Designing a minibinder against a Glaciecola histidine kinase domain

The binder covers a mostly helical surface on a Glaciecola signal transduction histidine kinase dimerisation/phosphoacceptor domain-containing protein. Charged and polar side chains flank a hydrophobic stretch, and the second and third helices of the 75-residue binder lie against it. All structures here are computed, so read every effect on binding as a prediction and not a measurement.

Target sequence: MNSLQQRVHDIRKPLNTISMQAELIKILSHANDTSLKVEEASNKIIFSAKHCSDLLQDLYEEIECLAAKPSASSKDR

Starting binder: MSEEEKRQEELVERLIKMFERMAEDYKSGEPVDIEDFEDFQEVYNDLDDEEQEKYRPYYPEALEIIRISLERQNQ

Backbone model:
């Protein structure tokens, strides 16, 4: 798996967690005495969203680093 | 040849066993533990993309089992 594929895989994990916890919240919201578990699931969503944001920031900085390199298209000069 | 496929097979076996554990608790009338779903989620996230797609249908089934279990307990 190349570096870009690994980054996509790493970003997919917190996205999967968000989706799964959101579905769990929908289920919990129809049951009694689940407000603490709803809060726990919401916190996991918030944490996973921040984790995903961090991974995307790392990718963004790498893309900016690559864009700042001298272009190989200048070989004719 | 790589033995890395053995790791994926072990994860798949764990995923199926965790699903079967939830299903057995459900069928026997015992409460399905939400923590078992959390463990199921973690194993699912460790699968590579091909295995995730193959076993994706297990995920809504696990959620349905939890939903029904909670309806029994928290009505």
């Amino acid at each position: 798996m190349n570096s870009l594929q690994q980054r996509v895989h790493d970003i997919r994990k917190p996205l999967n967690t968000i989706s799964m916890q959101a579905e769990l919240i929908k289920i919990l919201s129809h049951a009694n005495d689940t407000s603490l578990k709803v809060e726990e699931a919401s916190n996991k969503i918030i944490f996973s969203a921040k984790h995903c944001s961090d991974l995307l920031q790392d990718l963004y900085e790498e893309i900016e680093c690559l864009a700042a390199k001298p272009s190989a298209s200048s070989k004719d000069r | 040849m790589s033995e890395e496929e053995k790791r994926q097979e072990e994860l798949v076996e764990r995923l199926i066993k965790m699903f079967e554990r939830m299903a057995e608790d459900y069928k026997s009338g015992e409460p399905v533990d939400i923590e078992d779903f959390e463990d199921f989620q973690e194993v699912y996230n460790d699968l590579d993309d091909e295995e995730q797609e193959k076993y994706r249908p297990y995920y809504p089934e696990a959620l349905e089992i939890i939903r029904i279990s909670l309806e029994r307990q928290n009505q």

Each round mutates the best design so far and is compared with it. Mutated positions always belong to the binder.

Round 1. When you put F to G at position 37, N to S at 45, D to Y at 49 and Y to L at 59 into the binder, predicted affinity falls sharply. The variant has no reliable placement. Originally, F37 and Y59 cover target L24 and M20, N45 hydrogen bonds to target N16 and T17, and D49 pairs with target R12. Losing hydrophobic cover and polar partners together may be too much.

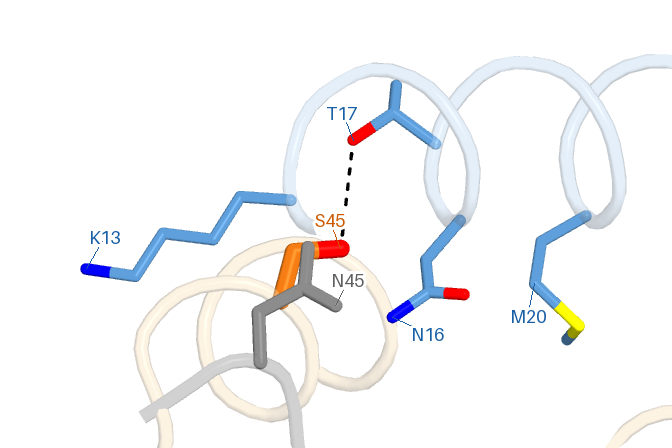
N to S at position 45 beside target K13, N16, T17 and M20, with the old side chain gray, the new one orange and target residues blue. In every panel, a dashed line is a polar contact in that particular model; only those that persist from model to model count as bonds in the text.

Round 2. The variant with L to F at position 63 and Q to E at 75 is predicted to bind less strongly, and its placement is uncertain. In the starting design, L63 rests against target E23 and I27, while terminal Q75 has no steady partner. A rigid ring may fit poorly at 63, though the added charge could also matter.

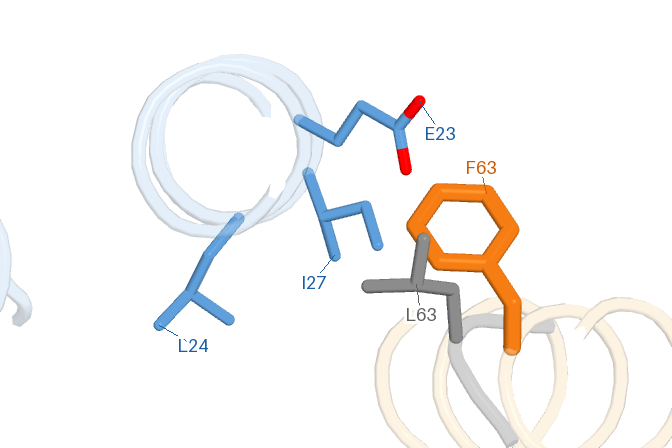
L to F at position 63, with target E23, L24 and I27.

Round 3. When Y to D at position 44 and I to F at 66 are applied, computed binding weakens greatly. No dependable bound arrangement emerges. Y44 covers target M20, a job that suits a short, charged aspartate poorly. I66 only grazes target L24 and I27, but a ring there might crowd them.

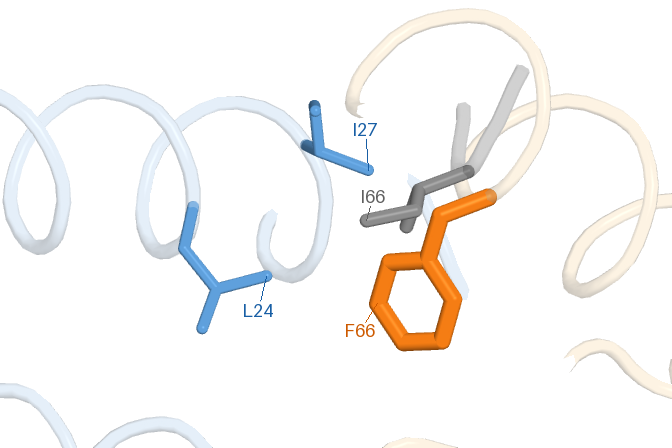
I to F at position 66, near target L24 and I27.

Round 4. Changing D to N at position 46 and Y to S at 59 is expected to weaken binding severely, with the binder's position left unresolved. Neutral asparagine cannot keep the salt bridge from D46 to target K13, and serine offers little of the surface that Y59 lays against target M20. Either loss could be responsible.

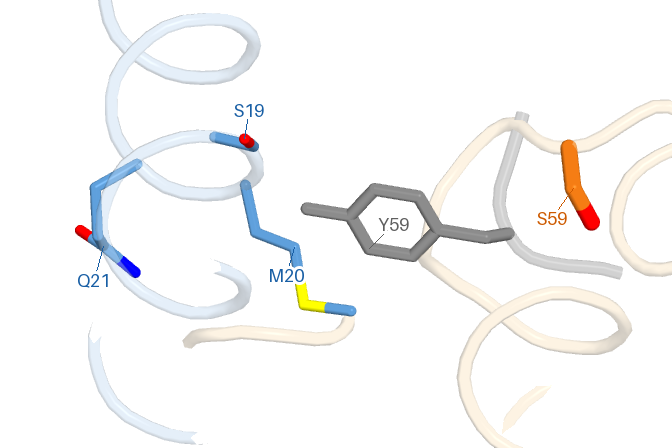
Y to S at position 59, overlaid on the earlier pose, with target S19, M20 and Q21.

Round 5. The mutations E to R at position 38 and R to A at 67 badly compromise predicted affinity. The variant finds no trustworthy fit. E38 hydrogen bonds to target Q21 and pairs with target K44, which would plausibly repel an arginine. Alanine also removes most of the chain that R67 rests on target I27.

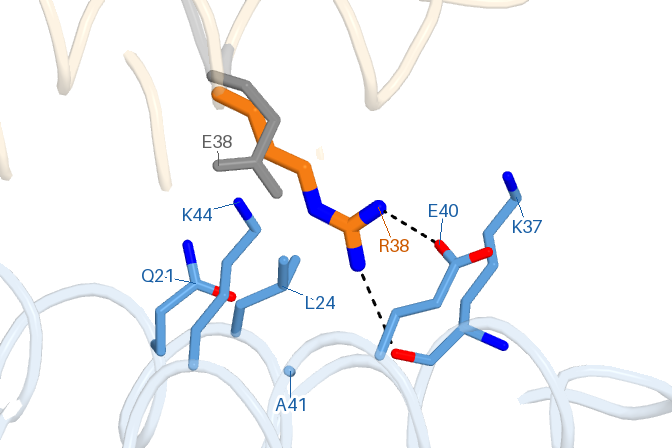
E to R at position 38, among target Q21, L24, K37, E40 and K44.

Round 6. When you introduce Q to L at position 41, L to M at 47, L to V at 63 and L to E at 70, modelled affinity falls and the pose becomes doubtful. Leucine cannot make Q41's hydrogen bond to target Q21. Valine shortens the reach toward target I27, and glutamate puts a charge where L70 meets target A31. L47 only brushes target H9, so it seems a less likely cause.

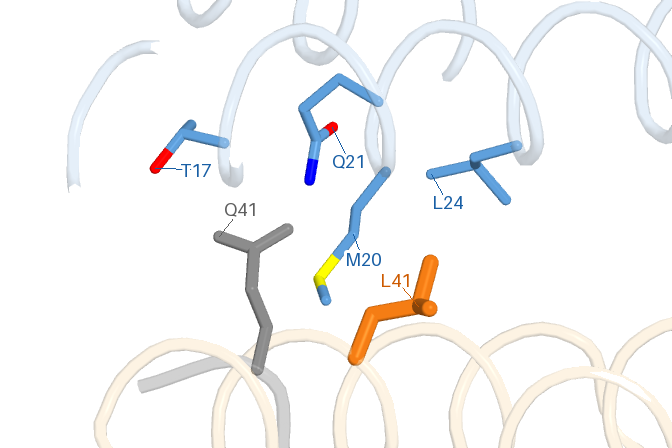
Q to L at position 41, facing target T17, M20, Q21 and L24.

Round 7. The variant with N to H at position 45 and D to S at 46 is predicted to bind far less strongly. It cannot be placed with confidence. Both original residues meet target K13, and N45 also hydrogen bonds to target N16 and T17. Serine gives up the salt bridge, and histidine may be too bulky for its site.

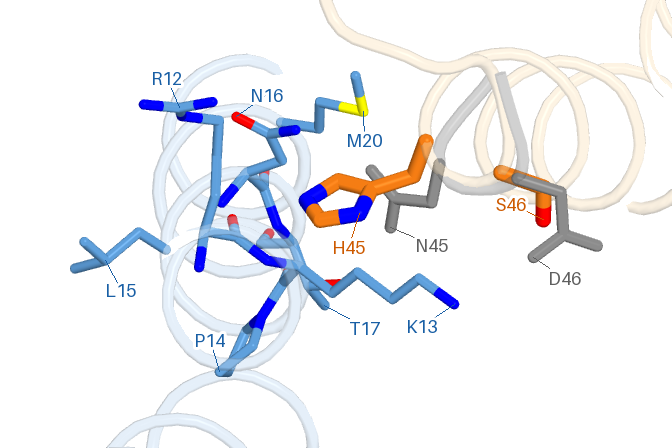
N to H at position 45 and D to S at 46, overlaid on the earlier pose, with target R12, K13, N16 and T17.

Round 8. When F to M at position 37, E to K at 38, L to V at 47 and Y to F at 59 are applied, modelled binding weakens markedly. No convincing complex results. The changes at 37 and 59, facing target L24 and M20, stay hydrophobic, as does the one at 47. The charge reversal beside target K44 echoes round 5 and is a natural suspect, though it is not tested alone.

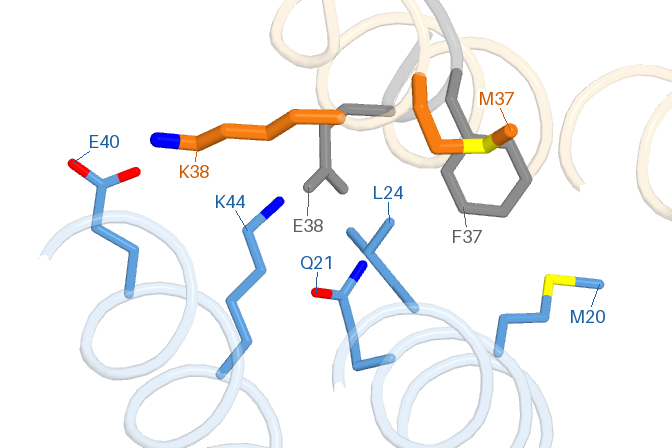
E to K at position 38 and F to M at 37, with target M20, Q21, L24 and K44.

Round 9. Changing E to D at position 35 and N to Q at 74 is expected to improve binding. E35 has no steady partner, whereas the shorter D35 forms a salt bridge with target K37. Q74 keeps the contacts with target A31 and N32. Binder Q41 and D49 also gain hydrogen bonds to target T17 and H9, respectively. These added polar links may explain the gain, and this becomes the best design so far.

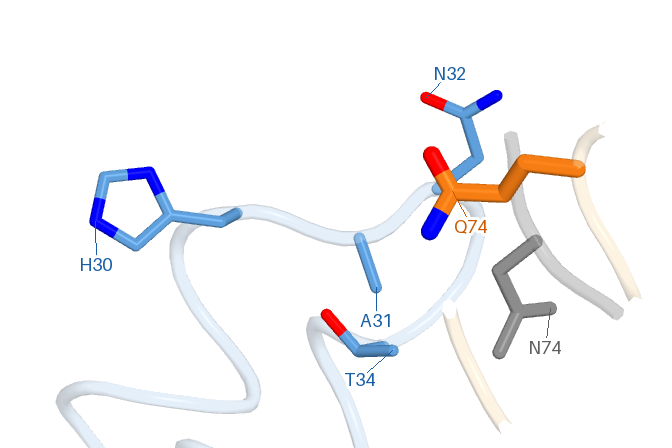
N to Q at position 74, beside target H30, A31 and N32.

Round 10. The mutations K to A at position 27, E to I at 38, N to G at 45 and Q to K at 52 compromise predicted affinity. I38 trades polar links to target Q21 and K44 for contact with target L24 and K37. G45 loses the hydrogen bonds to target K13, N16 and T17. K52 loses a faint touch on target N16, and position 27 stays out of contact. The binder shifts, and its Q41 lets go of target T17 and Q21. New hydrophobic contacts apparently do not compensate.

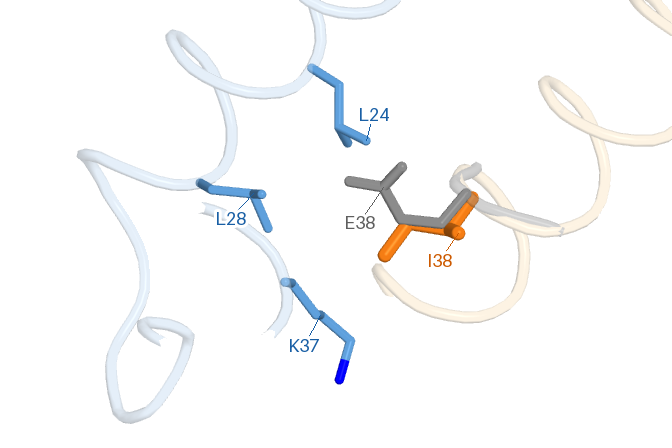
E to I at position 38, with the old binder overlaid on the new pose, near target L24, L28 and K37.

Round 11. When you put R to F at position 67 and Q to T at 74 into the binder, predicted affinity drops steeply, and no pose is dependable. R67 lies along target I27, and Q74 reaches target A31 and N32. Threonine is shorter and less suited to a helix, but the old contacts do not reveal which change matters.

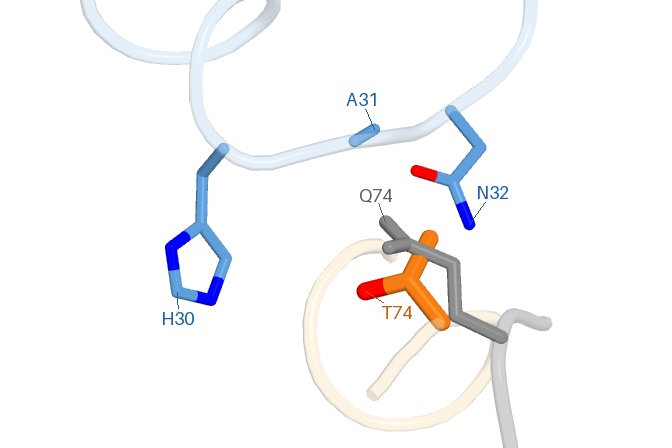
Q to T at position 74, beside target H30, A31 and N32.

Round 12. The variant with E to D at position 38 and R to E at 67 is predicted to bind about as strongly, and it is not carried forward. D38 keeps the links to target Q21 and K44. E67 still leans on target I27, suggesting that this contact does not need a positive charge. Binder D35 now sits close to the like-charged target E40.

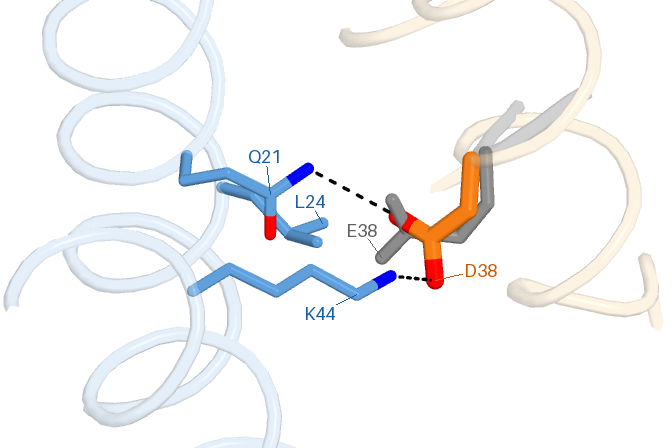
E to D at position 38, with target Q21, L24 and K44.

Round 13. When Q to S at position 41 and R to W at 67 are applied, computed binding weakens. Q41 hydrogen bonds to target T17 and Q21 and covers target M20, whereas S41 merely grazes M20. W67 keeps target I27 and adds target H30. That extra contact at the edge seems not to make up for the loss at the centre.

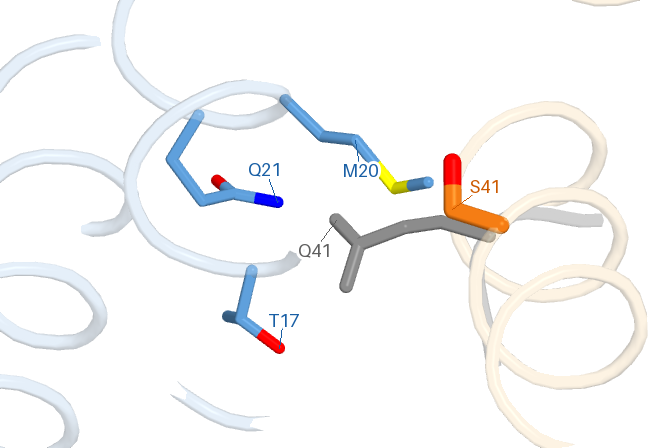
Q to S at position 41, facing target T17, M20 and Q21.

Round 14. Changing K to A at position 27, P to R at 60, I to L at 66 and I to R at 68 is expected to improve binding. R60 forms a salt bridge with target E23, where proline has no contact, and removing proline may also steady the helix. L66 only skims target L24, and positions 27 and 68 have no steady partners. Binder I34 gains target L28, E38 switches from target Q21 and K44 to K37, and Q41 loses its bond to target T17. The credit cannot be divided, and all four mutations are carried forward.

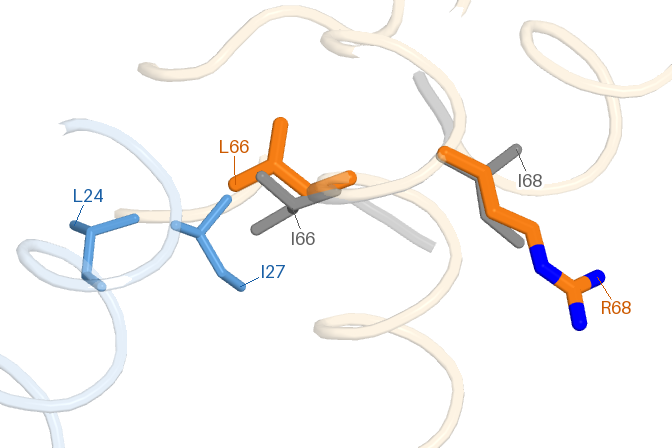
I to L at position 66 and I to R at 68, with target L24 and I27.

Round 15. The mutations S to T at position 2 and Q to H at 41 boost predicted affinity. Position 2 stays out of contact, so histidine is the likelier cause. Q41 bonds to target Q21 and the M20 backbone, whereas the H41 ring lies against target N16 and M20 and hydrogen bonds to target T17. Binder F37 gains target M20, and E38 returns to target Q21 and K44. Although the salt bridges to target K37 go, this is now the best design so far.

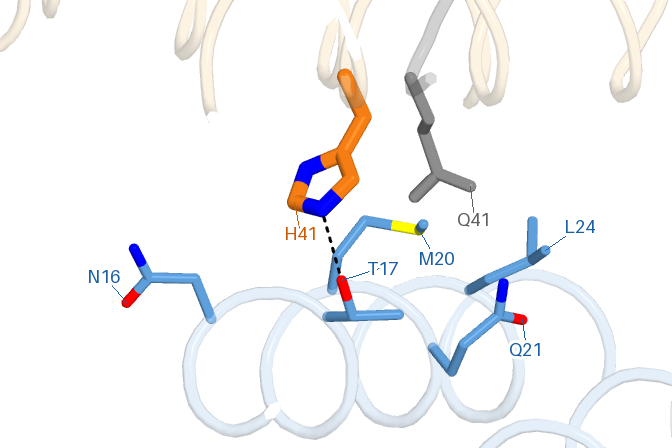
Q to H at position 41, among target N16, T17, M20, Q21 and L24.

Round 16. When you introduce E to I at position 38, H to Q at 41, N to A at 45 and Q to M at 52, modelled affinity roughly holds. I38 and A45 lose their predecessors' polar links, Q41 returns to target M20 and Q21, and M52 still only brushes target N16. The binder shifts, and its D46 releases target K13, while its D35 and E42 pair with target K37 and K44. These replacements may offset the losses. The variant is not kept.

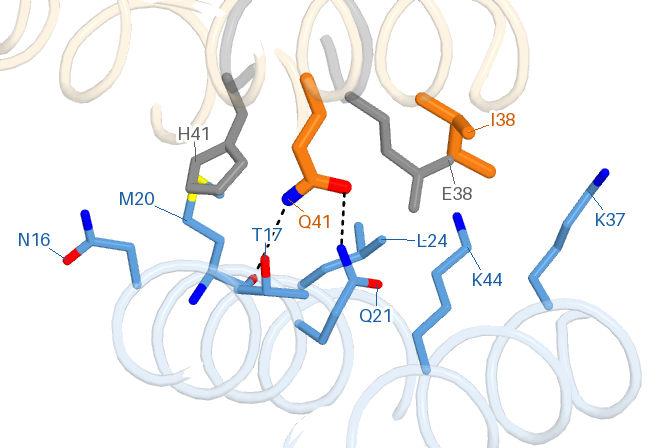
H to Q at position 41 and E to I at 38, with target T17, M20, Q21, K37 and K44.

Round 17. The variant with N to D at position 45 and Y to A at 59 is predicted to bind much less strongly. D45 loses the hydrogen bonds to target N16 and the K13 backbone, perhaps because aspartate lacks the amide's donor group. A59 loses a light touch on target M20, and binder H41 releases target N16 and T17. Since round 16 tolerates A45, lost bonds at 45 may not be the whole explanation.

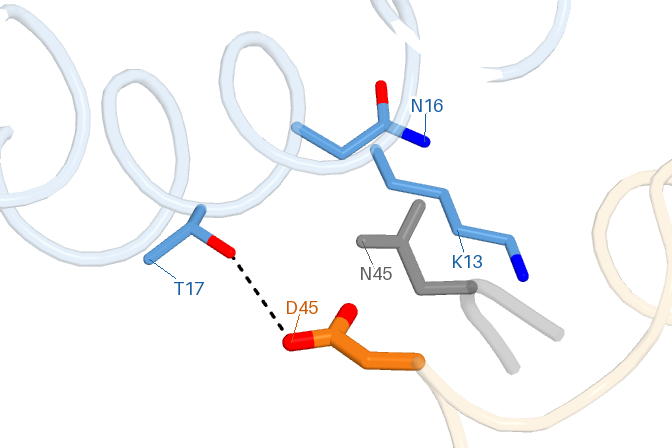
N to D at position 45, beside target K13, N16 and T17.

The best design overall comes from round 15 and includes the mutations of rounds 9 and 14. It is predicted to bind far better than the start, with a confidently modelled interface.

Final binder: MTEEEKRQEELVERLIKMFERMAEDYASGEPVDIDDFEDFHEVYNDLDDEEQEKYRPYYREALEILRRSLERQQQ

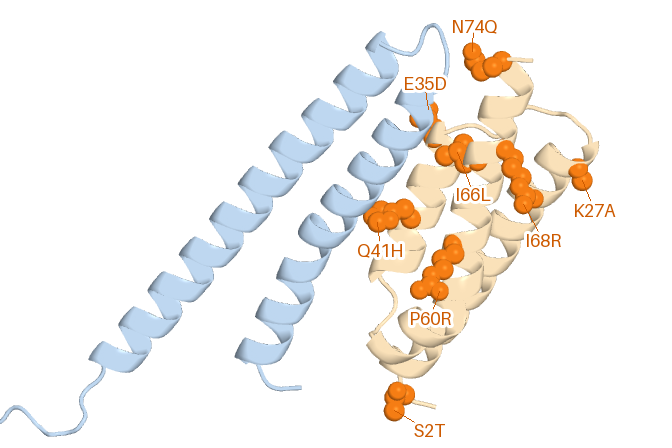
The final complex, with the target pale blue, the binder pale orange and side chains that differ from the start as orange spheres.

The predictions favor hydrophobic cover with polar anchors around it. Binder F37 and H41 cover target M20, while L63, R67 and L70 gather around target I27. Position 41 does best with a polar side chain that can both cover and hydrogen bond, with histidine preferred. N45 supplies an amide for target K13 and N16. Acids at 38, 46 and 49 meet target K44, K13 and R12. Position 67 accepts a long side chain of either charge.

The predictions argue against a positive charge at 38, leucine or serine at 41, and replacing Y44, D46, Y59 or L63. Every variant lacking Y59 is predicted to fare far worse, even though its final contact is light. These warnings all come from combined mutations, so they point to likely causes without isolating them.